Interviewer: The target is a WapI family immunity protein from Eubacteriales: MKAVCEYNNNSIEIINFTHYAEDDIDGNPYNCTFTVKVVSNGFQGIAECECDYNGWMKFVDNLDKLYNFKINVVTLNDISYGSKVTFNLDNSGHIDISGVLYGEHAEQSLHFSFAADQTCLVNFIDELKIY

The starting antibody Fv, with its heavy chain (HC) and light chain (LC) each numbered sequentially, is: VH: EVKLHQSGAELVNPGASVKISCKAPGYKKTRRIHEWVKQRPGHGLEWIGEINLKKQKPNYNEKFKDKATFTADTSSNTAYMQLSSLTSDDSAVYYCAKHPHFYWGQGTTVTVSS VL: DIELTQSPSSMYASLGERVTITCKASQDVDENRNWFQQKPGKSPKTLIYHLDVLRDGVPSRFSGSGSGQDYSLIISSLEFEDMGIYYCLQGFGRLETFGGGTKLELK

A model of the two together, with the target as the first chain:
Amino acid sequence: MKAVCEYNNNSIEIINFTHYAEDDIDGNPYNCTFTVKVVSNGFQGIAECECDYNGWMKFVDNLDKLYNFKINVVTLNDISYGSKVTFNLDNSGHIDISGVLYGEHAEQSLHFSFAADQTCLVNFIDELKIY
Amino acid sequence: EVKLHQSGAELVNPGASVKISCKAPGYKKTRRIHEWVKQRPGHGLEWIGEINLKKQKPNYNEKFKDKATFTADTSSNTAYMQLSSLTSDDSAVYYCAKHPHFYWGQGTTVTVSS
Amino acid sequence: DIELTQSPSSMYASLGERVTITCKASQDVDENRNWFQQKPGKSPKTLIYHLDVLRDGVPSRFSGSGSGQDYSLIISSLEFEDMGIYYCLQGFGRLETFGGGTKLELK
């Protein structure tokens, strides 16, 4: 799986999403892995992340709601290492993507913020929904 | 119930080394991080560090970087911790856990004779 | 290094009492904050993860809360089975620190 939102040489990419059904035994919420790559004004970061599958489906559903102006903030949380991506929609339809990616052991971090548009966001959402 | 299975208790001499195993039940090739925790009698929990089984990359608490060595065998889903140059301060129960501490091993008691 | 100060170190409480155990980090941390219960001779058991999420199978009388540097474990109505030692943990950046522990004893 590969989902990309790119605007004016800034981008967020989610790749290698995997839901590990065997981790659903005993209700383990750390049952999905994925990689987040961000390019923000010449700075780049790659973080490995984990989430709950219900949390993943909620994130995708909430992004769809955000695109349709039903809500104005959606956050994707890495429940293992603290990386975070936030999508903000203002009243004029402007989208801001911001957050933080952490490397291993907090040795690196990338704080980012960049603008996106609805066209790249809709493609991003459609690619996420494939899973 | 899913639990991690650790190797049995060890009675060792000062200056020796010991290797503790921690086997997850299972079967899946996954990016799994195993964590190691120390508990001396009458003391709290101390994080020793972690290892990513797929990457074979350890991350040590600085306090333990010269004491503990982590390895893993992904084909057997087993993580190992070797403790070296043992002293009486190393006498403790050592736990493994699957990150983020949802599954714990039963603990391995290491006793360093004096 | 991030230090955790867990309070109190020990306490006595009566059945049915509301119990609060607190942890304070030496700096702001993220939501990677957990609570554990340990019975004598047993492995620790996770109660709360990701700051305030109750692990499946943990009684609903347990809850977590907090922000910034401070977070708490709350037992709304103490049961006999809740006796033991409680530990907090923070894991910001995959570097983990345990609190010193709280021994909870029946009054």
């Amino acid at each position: 799986m590969k989902a990309v939102c790119e605007y004016n040489n800034n981008s967020i990419e989610i790749i290698n999403f995997t839901h590990y059904a065997e981790d659903d035994i005993d209700g383990n919420p750390y049952n999905c892995t994925f990689t987040v790559k961000v390019v923000s004004n010449g700075f780049q970061g790659i973080a490995e992340c984990e989430c709950d599958y219900n949390g993943w489906m909620k994130f995708v559903d909430n992004l769809d709601k955000l695109y349709n102006f039903k809500i104005n903030v959606v956050t994707l949380n890495d429940i293992s290492y603290g990386s975070k991506v936030t999508f903000n929609l203002d009243n004029s339809g402007h989208i801001d993507i911001s957050g933080v990616l952490y490397g291993e052991h907090a040795e690196q971090s990338l704080h980012f913020s960049f603008a996106a548009d609805q066209t790249c966001l809709v493609n991003f959402i459609d690619e996420l929904k494939i899973y | 119930e899913v639990k991690l299975h650790q190797s049995g208790a060890e009675l060792v001499n000062p200056g020796a080394s010991v290797k503790i195993s921690c086997k997850a039940p299972g079967y899946k090739k996954t990016r799994r991080i195993h964590e190691w925790v120390k508990q001396r009698p009458g003391h709290g929990l101390e994080w020793i560090g972690e290892i990513n089984l797929k990457k074979q990359k350890p991350n040590y608490n600085e306090k333990f970087k010269d004491k503990a060595t982590f390895t893993a065998d992904t084909s057997s889903n087993t993580a190992y911790m070797q403790l070296s140059s043992l002293t009486s301060d190393d006498s403790a129960v050592y736990y493994c856990a699957k990150h983020p501490h949802f599954y714990w091993g039963q603990g391995t008691t290491v006793t360093v004779s004096s | 290094d991030i230090e955790l100060t867990q309070s109190p170190s020990s306490m006595y409480a009566s059945l049915g009492e509301r119990v609060t155990i607190t942890c304070k980090a030496s700096q702001d941390v993220d939501e990677n904050r957990n609570w554990f219960q340990q019975k004598p001779g047993k492995s620790p058991k996770t109660l709360i993860y990701h700051l305030d999420v109750l692990r499946d199978g943990v009684p609903s009388r347990f809850s977590g809360s907090g922000s910034g540097q401070d977070y708490s474990l709350i037992i709304s109505s103490l049961e006999f089975e809740d006796m033991g030692i409680y530990y907090c943990l923070q894991g910001f950046g995959r570097l983990e620190t345990f609190g010193g522990g709280t021994k909870l004893e029946l009054k």

Designer: All structures and binding effects here are computed estimates, untested by experiment.

Interviewer: The first round pairs HC Thr30Ile with HC Arg32Trp. Thr30 grazes the target's Tyr20, and Arg32 has no steady contact. Is predicted binding gained or reduced?

Designer: Neither; it's about unchanged, so the starting design remains the template. The pose shifts and Ile30 rests against Tyr20, but Trp32 finds no partner. The extra hydrophobic bulk seems to buy little.

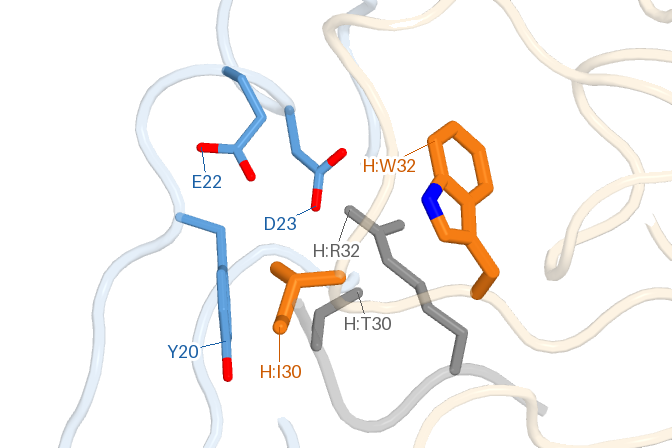
HC Thr30Ile and Arg32Trp near target Tyr20, Glu22 and Asp23, with old side chains gray, new ones orange and target residues blue. Here and below, any dashes link polar atoms that lie close in one sampled model; the discussion ignores those that don't recur across predictions.

Interviewer: LC Glu31 has no lasting contact with the target. What would you expect LC Glu31Ile to do to binding?

Designer: Probably weaken it. No reliable pose emerges, so contacts can't explain the loss. An exposed loop position may simply suit a charged side chain better than a greasy one.

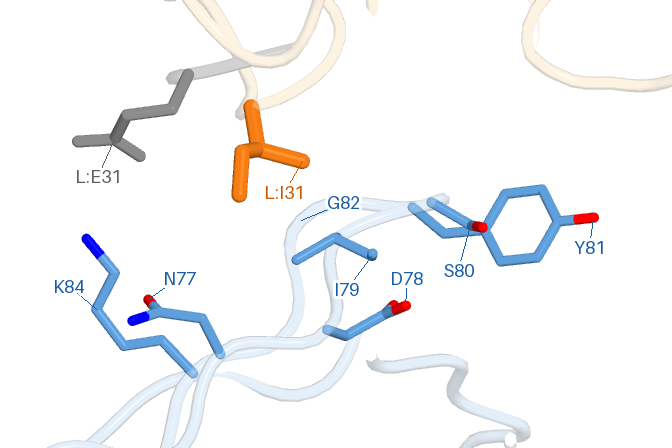
LC Glu31Ile, overlaid on the template's pose, near target Asn77, Tyr81 and Lys84.

Interviewer: Next come HC His99Asn, LC Asp30His and LC His50Val. His99 lies against the target's Tyr81, His50 against its Ile79, and Asp30 is free. Is this variant predicted to bind weaker than the template, or stronger?

Designer: Probably neither; roughly equal. In a shifted pose, His30 meets the target's Gly82 and Val50 its Pro29 and Ile79, while Asn99 leaves Tyr81. Gains and losses may cancel.

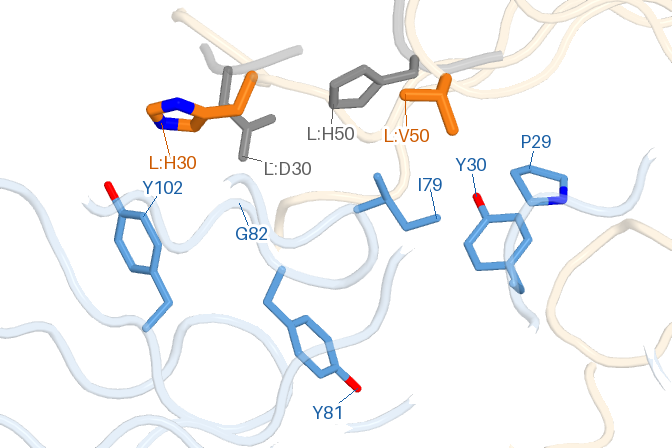
LC His50Val and Asp30His near target Pro29, Ile79 and Gly82.

Interviewer: HC Lys29 brushes the target's Tyr20, and HC Ile33 sits against its Tyr81. Are HC Lys29Trp and Ile33Leu expected to bring about stronger binding?

Designer: No; predicted binding about matches the template's. Trp29 holds no contact and Leu33 only skims Tyr81. The pose shifts and HC Arg31 pairs with the target's Glu50, perhaps compensating.

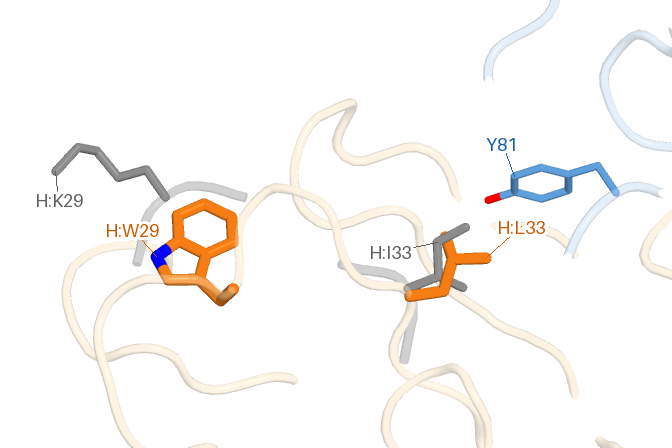
HC Lys29Trp and Ile33Leu with target Tyr81, the old binder overlaid on the new pose.

Interviewer: LC Arg94 just reaches the target's His105. Is the LC Arg94Gln variant modeled as a poorer binder?

Designer: Yes, it's predicted to be poorer, with no dependable pose. Glutamine gives up charge and reach, but such a faint original contact doesn't explain the drop.

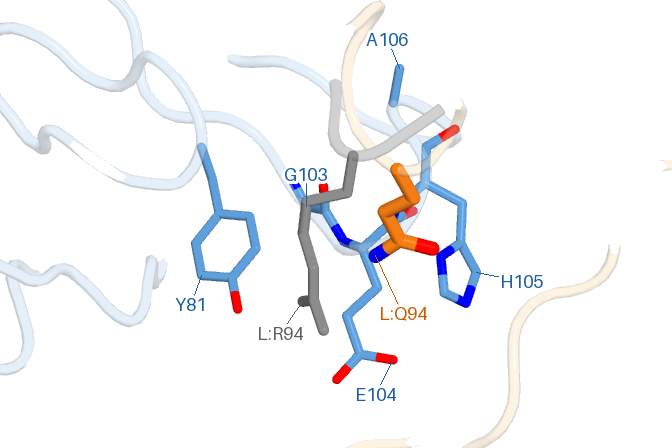
LC Arg94Gln, overlaid on the template's pose, near target Tyr81 and His105.

Interviewer: HC Arg31 lightly touches the target's Glu48, Cys49 and Glu50, and HC Lys57 its Glu104 and His105. Is computed binding gained or reduced with HC Arg31Lys and Lys57Asp?

Designer: Neither; it stays about level. The pose moves, and neither new residue keeps a steady contact. Those glancing touches probably contribute little in this template.

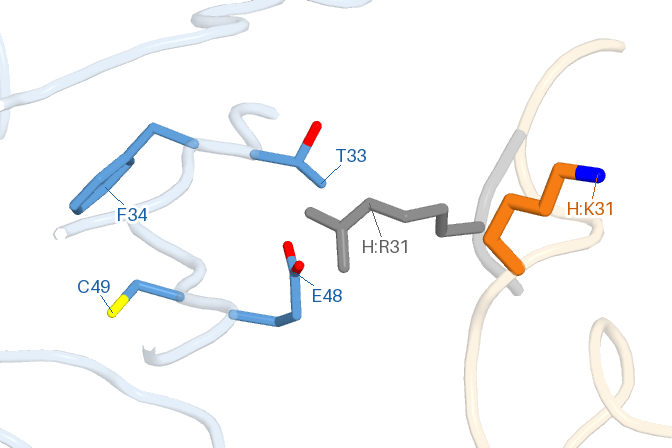
HC Arg31Lys near target Thr33, Glu48 and Cys49.

Interviewer: Now HC Arg31Lys comes with LC Arg94Phe, replacing the same light contacts around the target's Glu48 and His105. What do you expect?

Designer: Predicted binding is weaker, and the pose is uncertain. Lys31 is tolerated in the previous round, so suspicion falls on Phe94, though this pair doesn't isolate it.

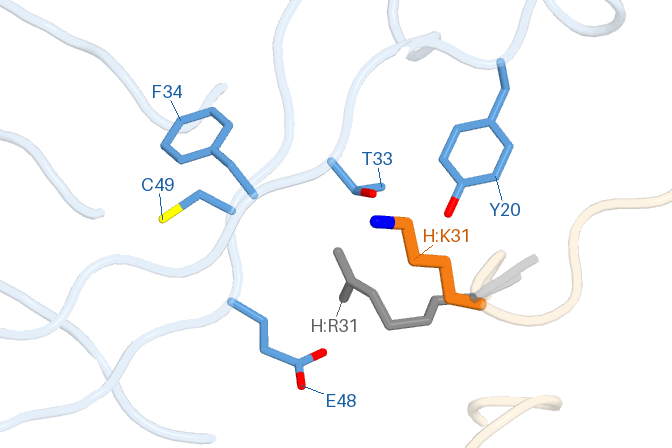
HC Arg31Lys, overlaid on the template's pose, near target Tyr20, Thr33 and Glu48.

Interviewer: Take HC Ile33Phe, LC Gly93Lys and LC Arg94Gln together. Ile33 contacts the target's Tyr81, Gly93 forms a backbone-to-backbone hydrogen bond with its His105, and Arg94 grazes that histidine. Is predicted binding weaker or stronger?

Designer: Stronger, most likely, and this becomes the template. The pose shifts, with Phe33 spanning the target's Tyr81, Glu104 and His105, and Lys93 resting on Ala106. Gln94 nestles against Tyr81 and His105 and hydrogen-bonds to the latter's backbone. Since Gln94 alone is unfavorable, it seems to need one or both companions, perhaps to position it.

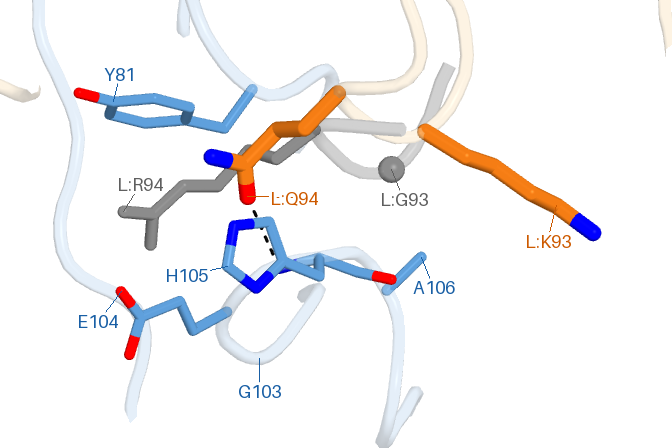
LC Arg94Gln and Gly93Lys near target Tyr81, His105 and Ala106.

Interviewer: LC His50, in the second light-chain loop, now lies against the target's Asn77 and Ile79. Is LC His50Ile expected to bring about stronger binding?

Designer: No, predicted binding weakens sharply, and no convincing pose remains. A flat, polar ring may suit this partly polar patch. Yet valine is tolerated here in round three, with other substitutions and another pose, so any preference seems to depend on context.

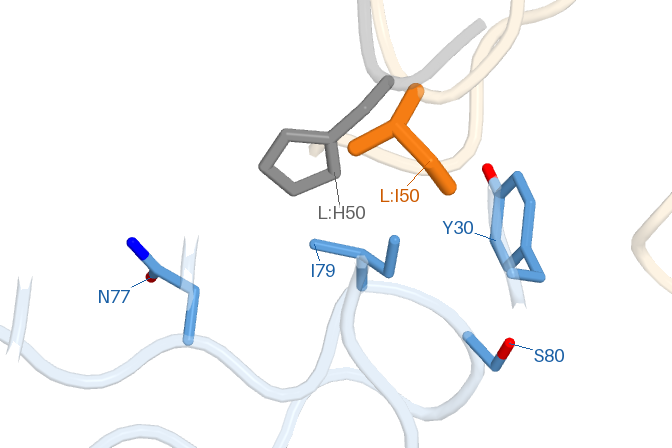
LC His50Ile, overlaid on the template's pose, near target Asn77 and Ile79.

Interviewer: LC Tyr49, a framework residue, covers the target's Pro29 and Tyr30. Is the LC Tyr49Asn variant predicted to be a poorer binder?

Designer: Yes, poorer in the prediction. Asn49 loses both contacts, the pose shifts, and HC Lys57 loses a salt bridge to the target's Glu107. Tyrosine's broad face probably supplies packing against those two rings that a small amide cannot.

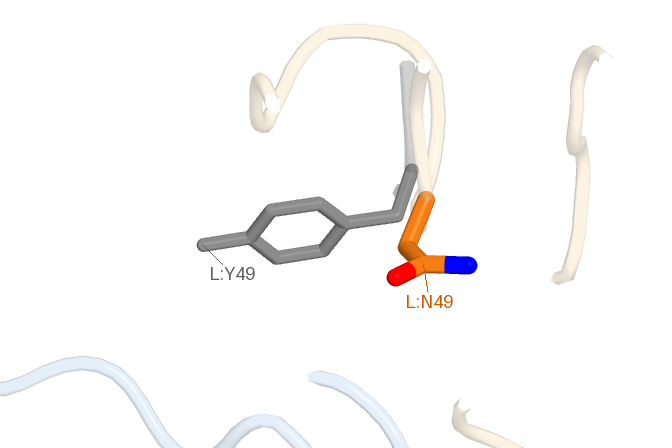
LC Tyr49Asn, with the old binder overlaid on the new pose.

Interviewer: HC Lys28 has no steady partner in this template, and HC Glu50 hydrogen-bonds to the target's His105. Is modeled binding gained or reduced with HC Lys28Arg and Glu50His?

Designer: Gained, the prediction says, and both carry forward. Arg28 forms salt bridges with the target's Asp23 and Asp26, while His50 leans on His105. Arginine's broad charged tip suits clustered carboxylates, and dropping a glutamate may help against an acidic target. Either substitution could be responsible.

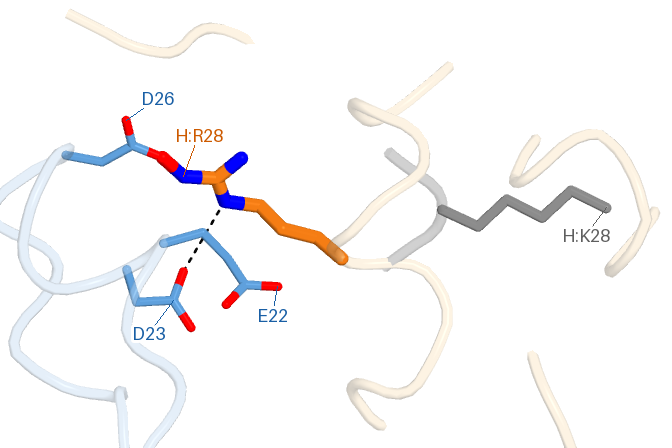
HC Lys28Arg near target Glu22, Asp23 and Asp26, the old binder overlaid on the new pose.

Interviewer: LC Gln94 now hydrogen-bonds to the backbone of the target's Tyr81, Gly103 and His105. What would you expect from LC Gln94Phe?

Designer: Much weaker predicted binding. Phe94 still presses against Tyr81 and His105, and reaches Ala106, but its ring cannot make those hydrogen bonds. The pose shifts, and HC Phe33 and Asn52 lose the target's Glu104. Packing apparently can't replace the amide's polar grip.

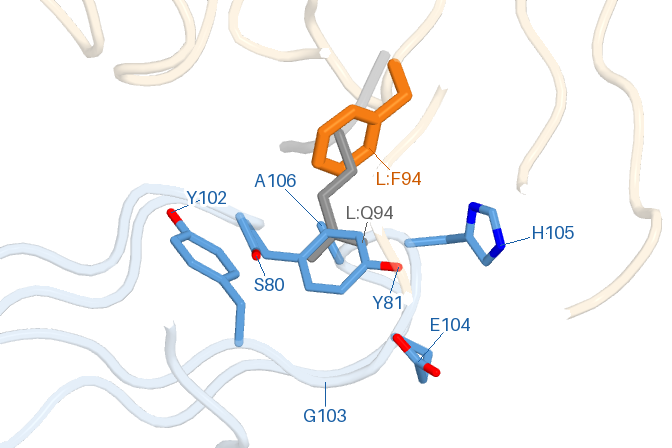
LC Gln94Phe near target Tyr81, Gly103, His105 and Ala106.

Interviewer: HC Phe102, in the third heavy-chain loop, lies across the target's Asn28, Pro29 and Tyr30. LC Val53 has no stable contact. Is a variant with HC Phe102Gly and LC Val53Leu predicted to bind weaker or stronger?

Designer: Stronger, most likely, giving a new template. Gly102 only skims the target's Asn28 and Tyr30, and Leu53 its Asp52. Elsewhere, though, HC Pro100 meets the target's Ser80, LC Asn34 hydrogen-bonds to Tyr30, and LC Tyr49 reaches Asp52. Removing the ring may let its neighbors settle closer, although Leu53 could contribute.

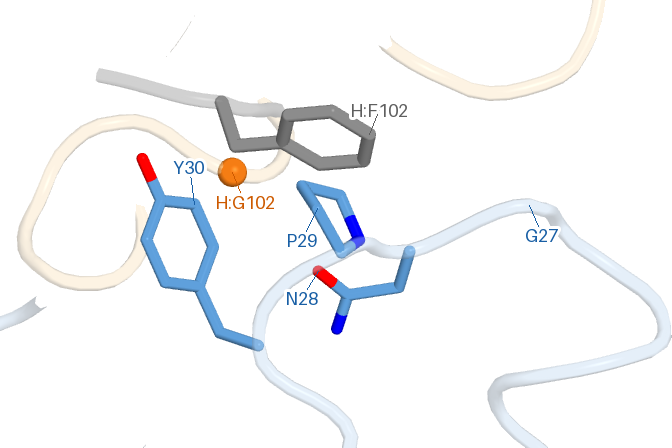
HC Phe102Gly near target Asn28, Pro29 and Tyr30.

Interviewer: Consider HC Pro58Ile, HC Gly102Glu and LC Tyr49Arg. Pro58 grazes the target's His105, Gly102 its Asn28 and Tyr30, and Tyr49 contacts Pro29, Tyr30, Asp52 and Ile79. Is stronger binding predicted?

Designer: No, modeled binding weakens greatly. In a shifted pose, Ile58 has no steady contact, Glu102 presses on Pro29 and Tyr30, and Arg49 keeps only Ile79. Losing the tyrosine again and refilling the space at 102 are both plausible causes.

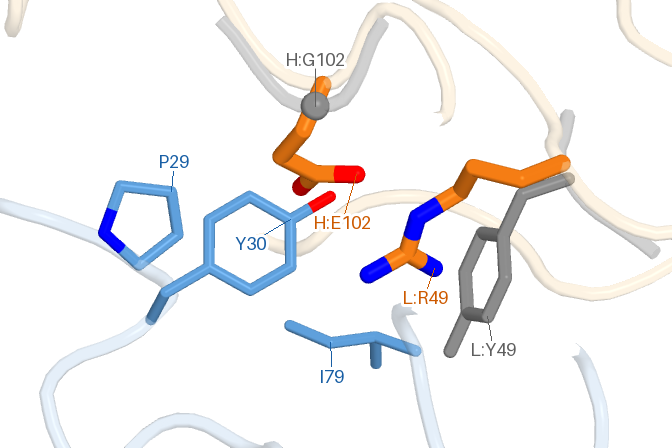
LC Tyr49Arg and HC Gly102Glu near target Pro29, Tyr30 and Ile79, the old binder overlaid on the new pose.

Interviewer: LC Gly91, in the third light-chain loop, makes no steady contact. Is the LC Gly91His variant expected to be a poorer binder?

Designer: No, it's predicted to be a better one, and it becomes the template. His91 rests on the target's Ser80 and hydrogen-bonds to its backbone. LC Gln94 also gains Glu104 and LC Leu95 gains His105, though some other contacts lapse. Histidine probably fills an empty space while satisfying a backbone polar group.

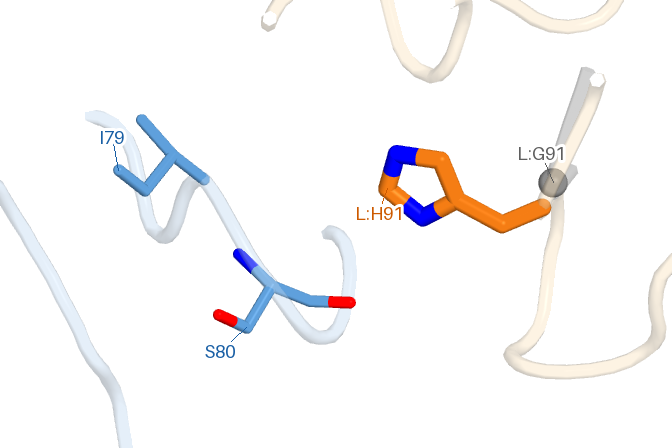
LC Gly91His near target Ile79 and Ser80.

Interviewer: HC Phe33 contacts the target's Tyr81, Glu104 and His105, and HC Pro100 its Tyr30 and Ser80. Is computed binding gained or reduced with HC Phe33Leu and Pro100Ile?

Designer: Reduced, by prediction. Leu33 retains only Tyr81, and Ile100 loses both partners. Leucine seems too small to span the site, and proline may hold the loop in shape, but their shares can't be separated.

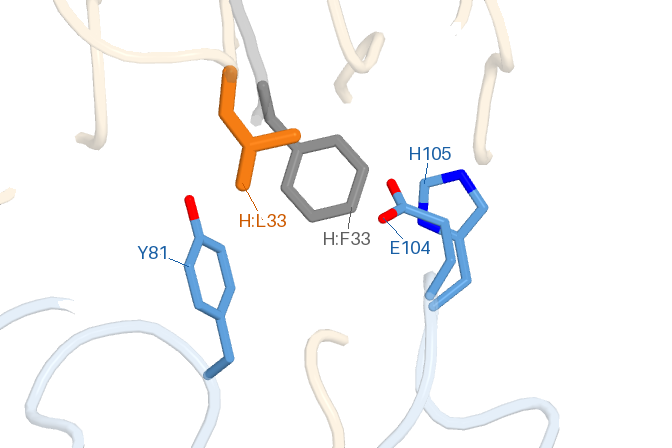
HC Phe33Leu near target Tyr81, Glu104 and His105.

Interviewer: LC Asn32 brushes the target's Gly82, and LC Gln94 bonds to the backbone of its Tyr81 and His105. What would you expect LC Asn32Asp with Gln94Ile to do to binding?

Designer: Probably weaken it. Asp32 still only brushes Gly82, and Ile94 keeps packing on Tyr81 and His105 without the hydrogen bonds. HC Lys55 also loses its salt bridge to the target's Glu104. This echoes the Phe94 result, though the added negative charge may matter too.

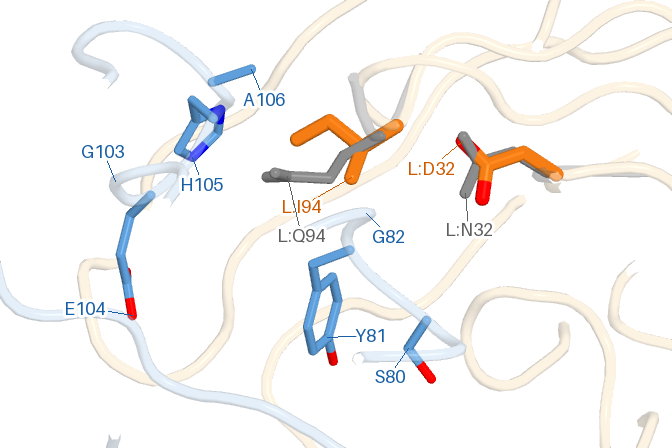
LC Gln94Ile and Asn32Asp near target Tyr81, Gly82 and His105.

Interviewer: Which design comes out best overall?

Designer: The template from round fifteen, with a confidently modeled interface and far better predicted binding than the start. It carries HC Lys28Arg, Ile33Phe, Glu50His and Phe102Gly, plus LC Val53Leu, Gly91His, Gly93Lys and Arg94Gln.

Its sequence is: VH: EVKLHQSGAELVNPGASVKISCKAPGYRKTRRFHEWVKQRPGHGLEWIGHINLKKQKPNYNEKFKDKATFTADTSSNTAYMQLSSLTSDDSAVYYCAKHPHGYWGQGTTVTVSS VL: DIELTQSPSSMYASLGERVTITCKASQDVDENRNWFQQKPGKSPKTLIYHLDLLRDGVPSRFSGSGSGQDYSLIISSLEFEDMGIYYCLQHFKQLETFGGGTKLELK

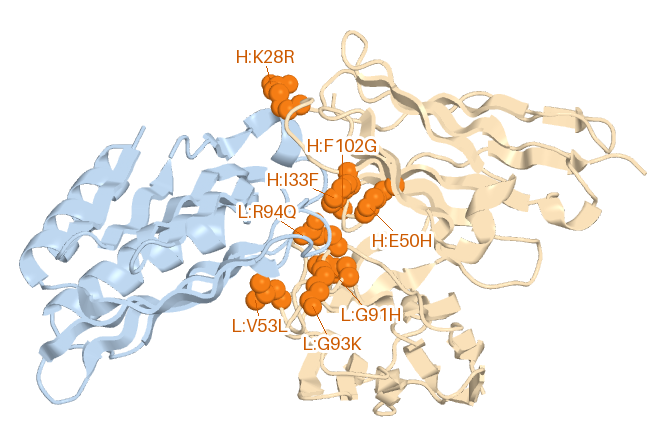
The final complex, with the target pale blue, the binder pale orange and the substituted side chains as orange spheres.

Interviewer: What does this target want from a binder?

Designer: The predictions favor a grip on the target's Ser80, Tyr81, Glu104 and His105 that combines packing with hydrogen bonds. That means an aromatic ring at HC 33, histidine at LC 91 and, given suitable neighbors, glutamine at LC 94 to bond with the target's backbone. Beside these, they favor LC Tyr49 over the target's Pro29 and Ile79, LC His50 at Asn77 and Ile79, HC Pro100 against Tyr30, and probably a small residue at HC 102.

Charges pair up around this center: HC Arg31 with the target's Asp23 and Glu50, HC Lys55 with Glu104, HC Lys57 with Glu107, and LC Glu31 with Lys84. HC Arg28's salt bridges are less certain, as they don't persist in the final model.

The predictions argue against hydrophobic replacements at LC 31 and 94, isoleucine at LC 50, and giving up the ring at LC 49. Tryptophans at HC 29 and 32 find no partner and bring no apparent benefit.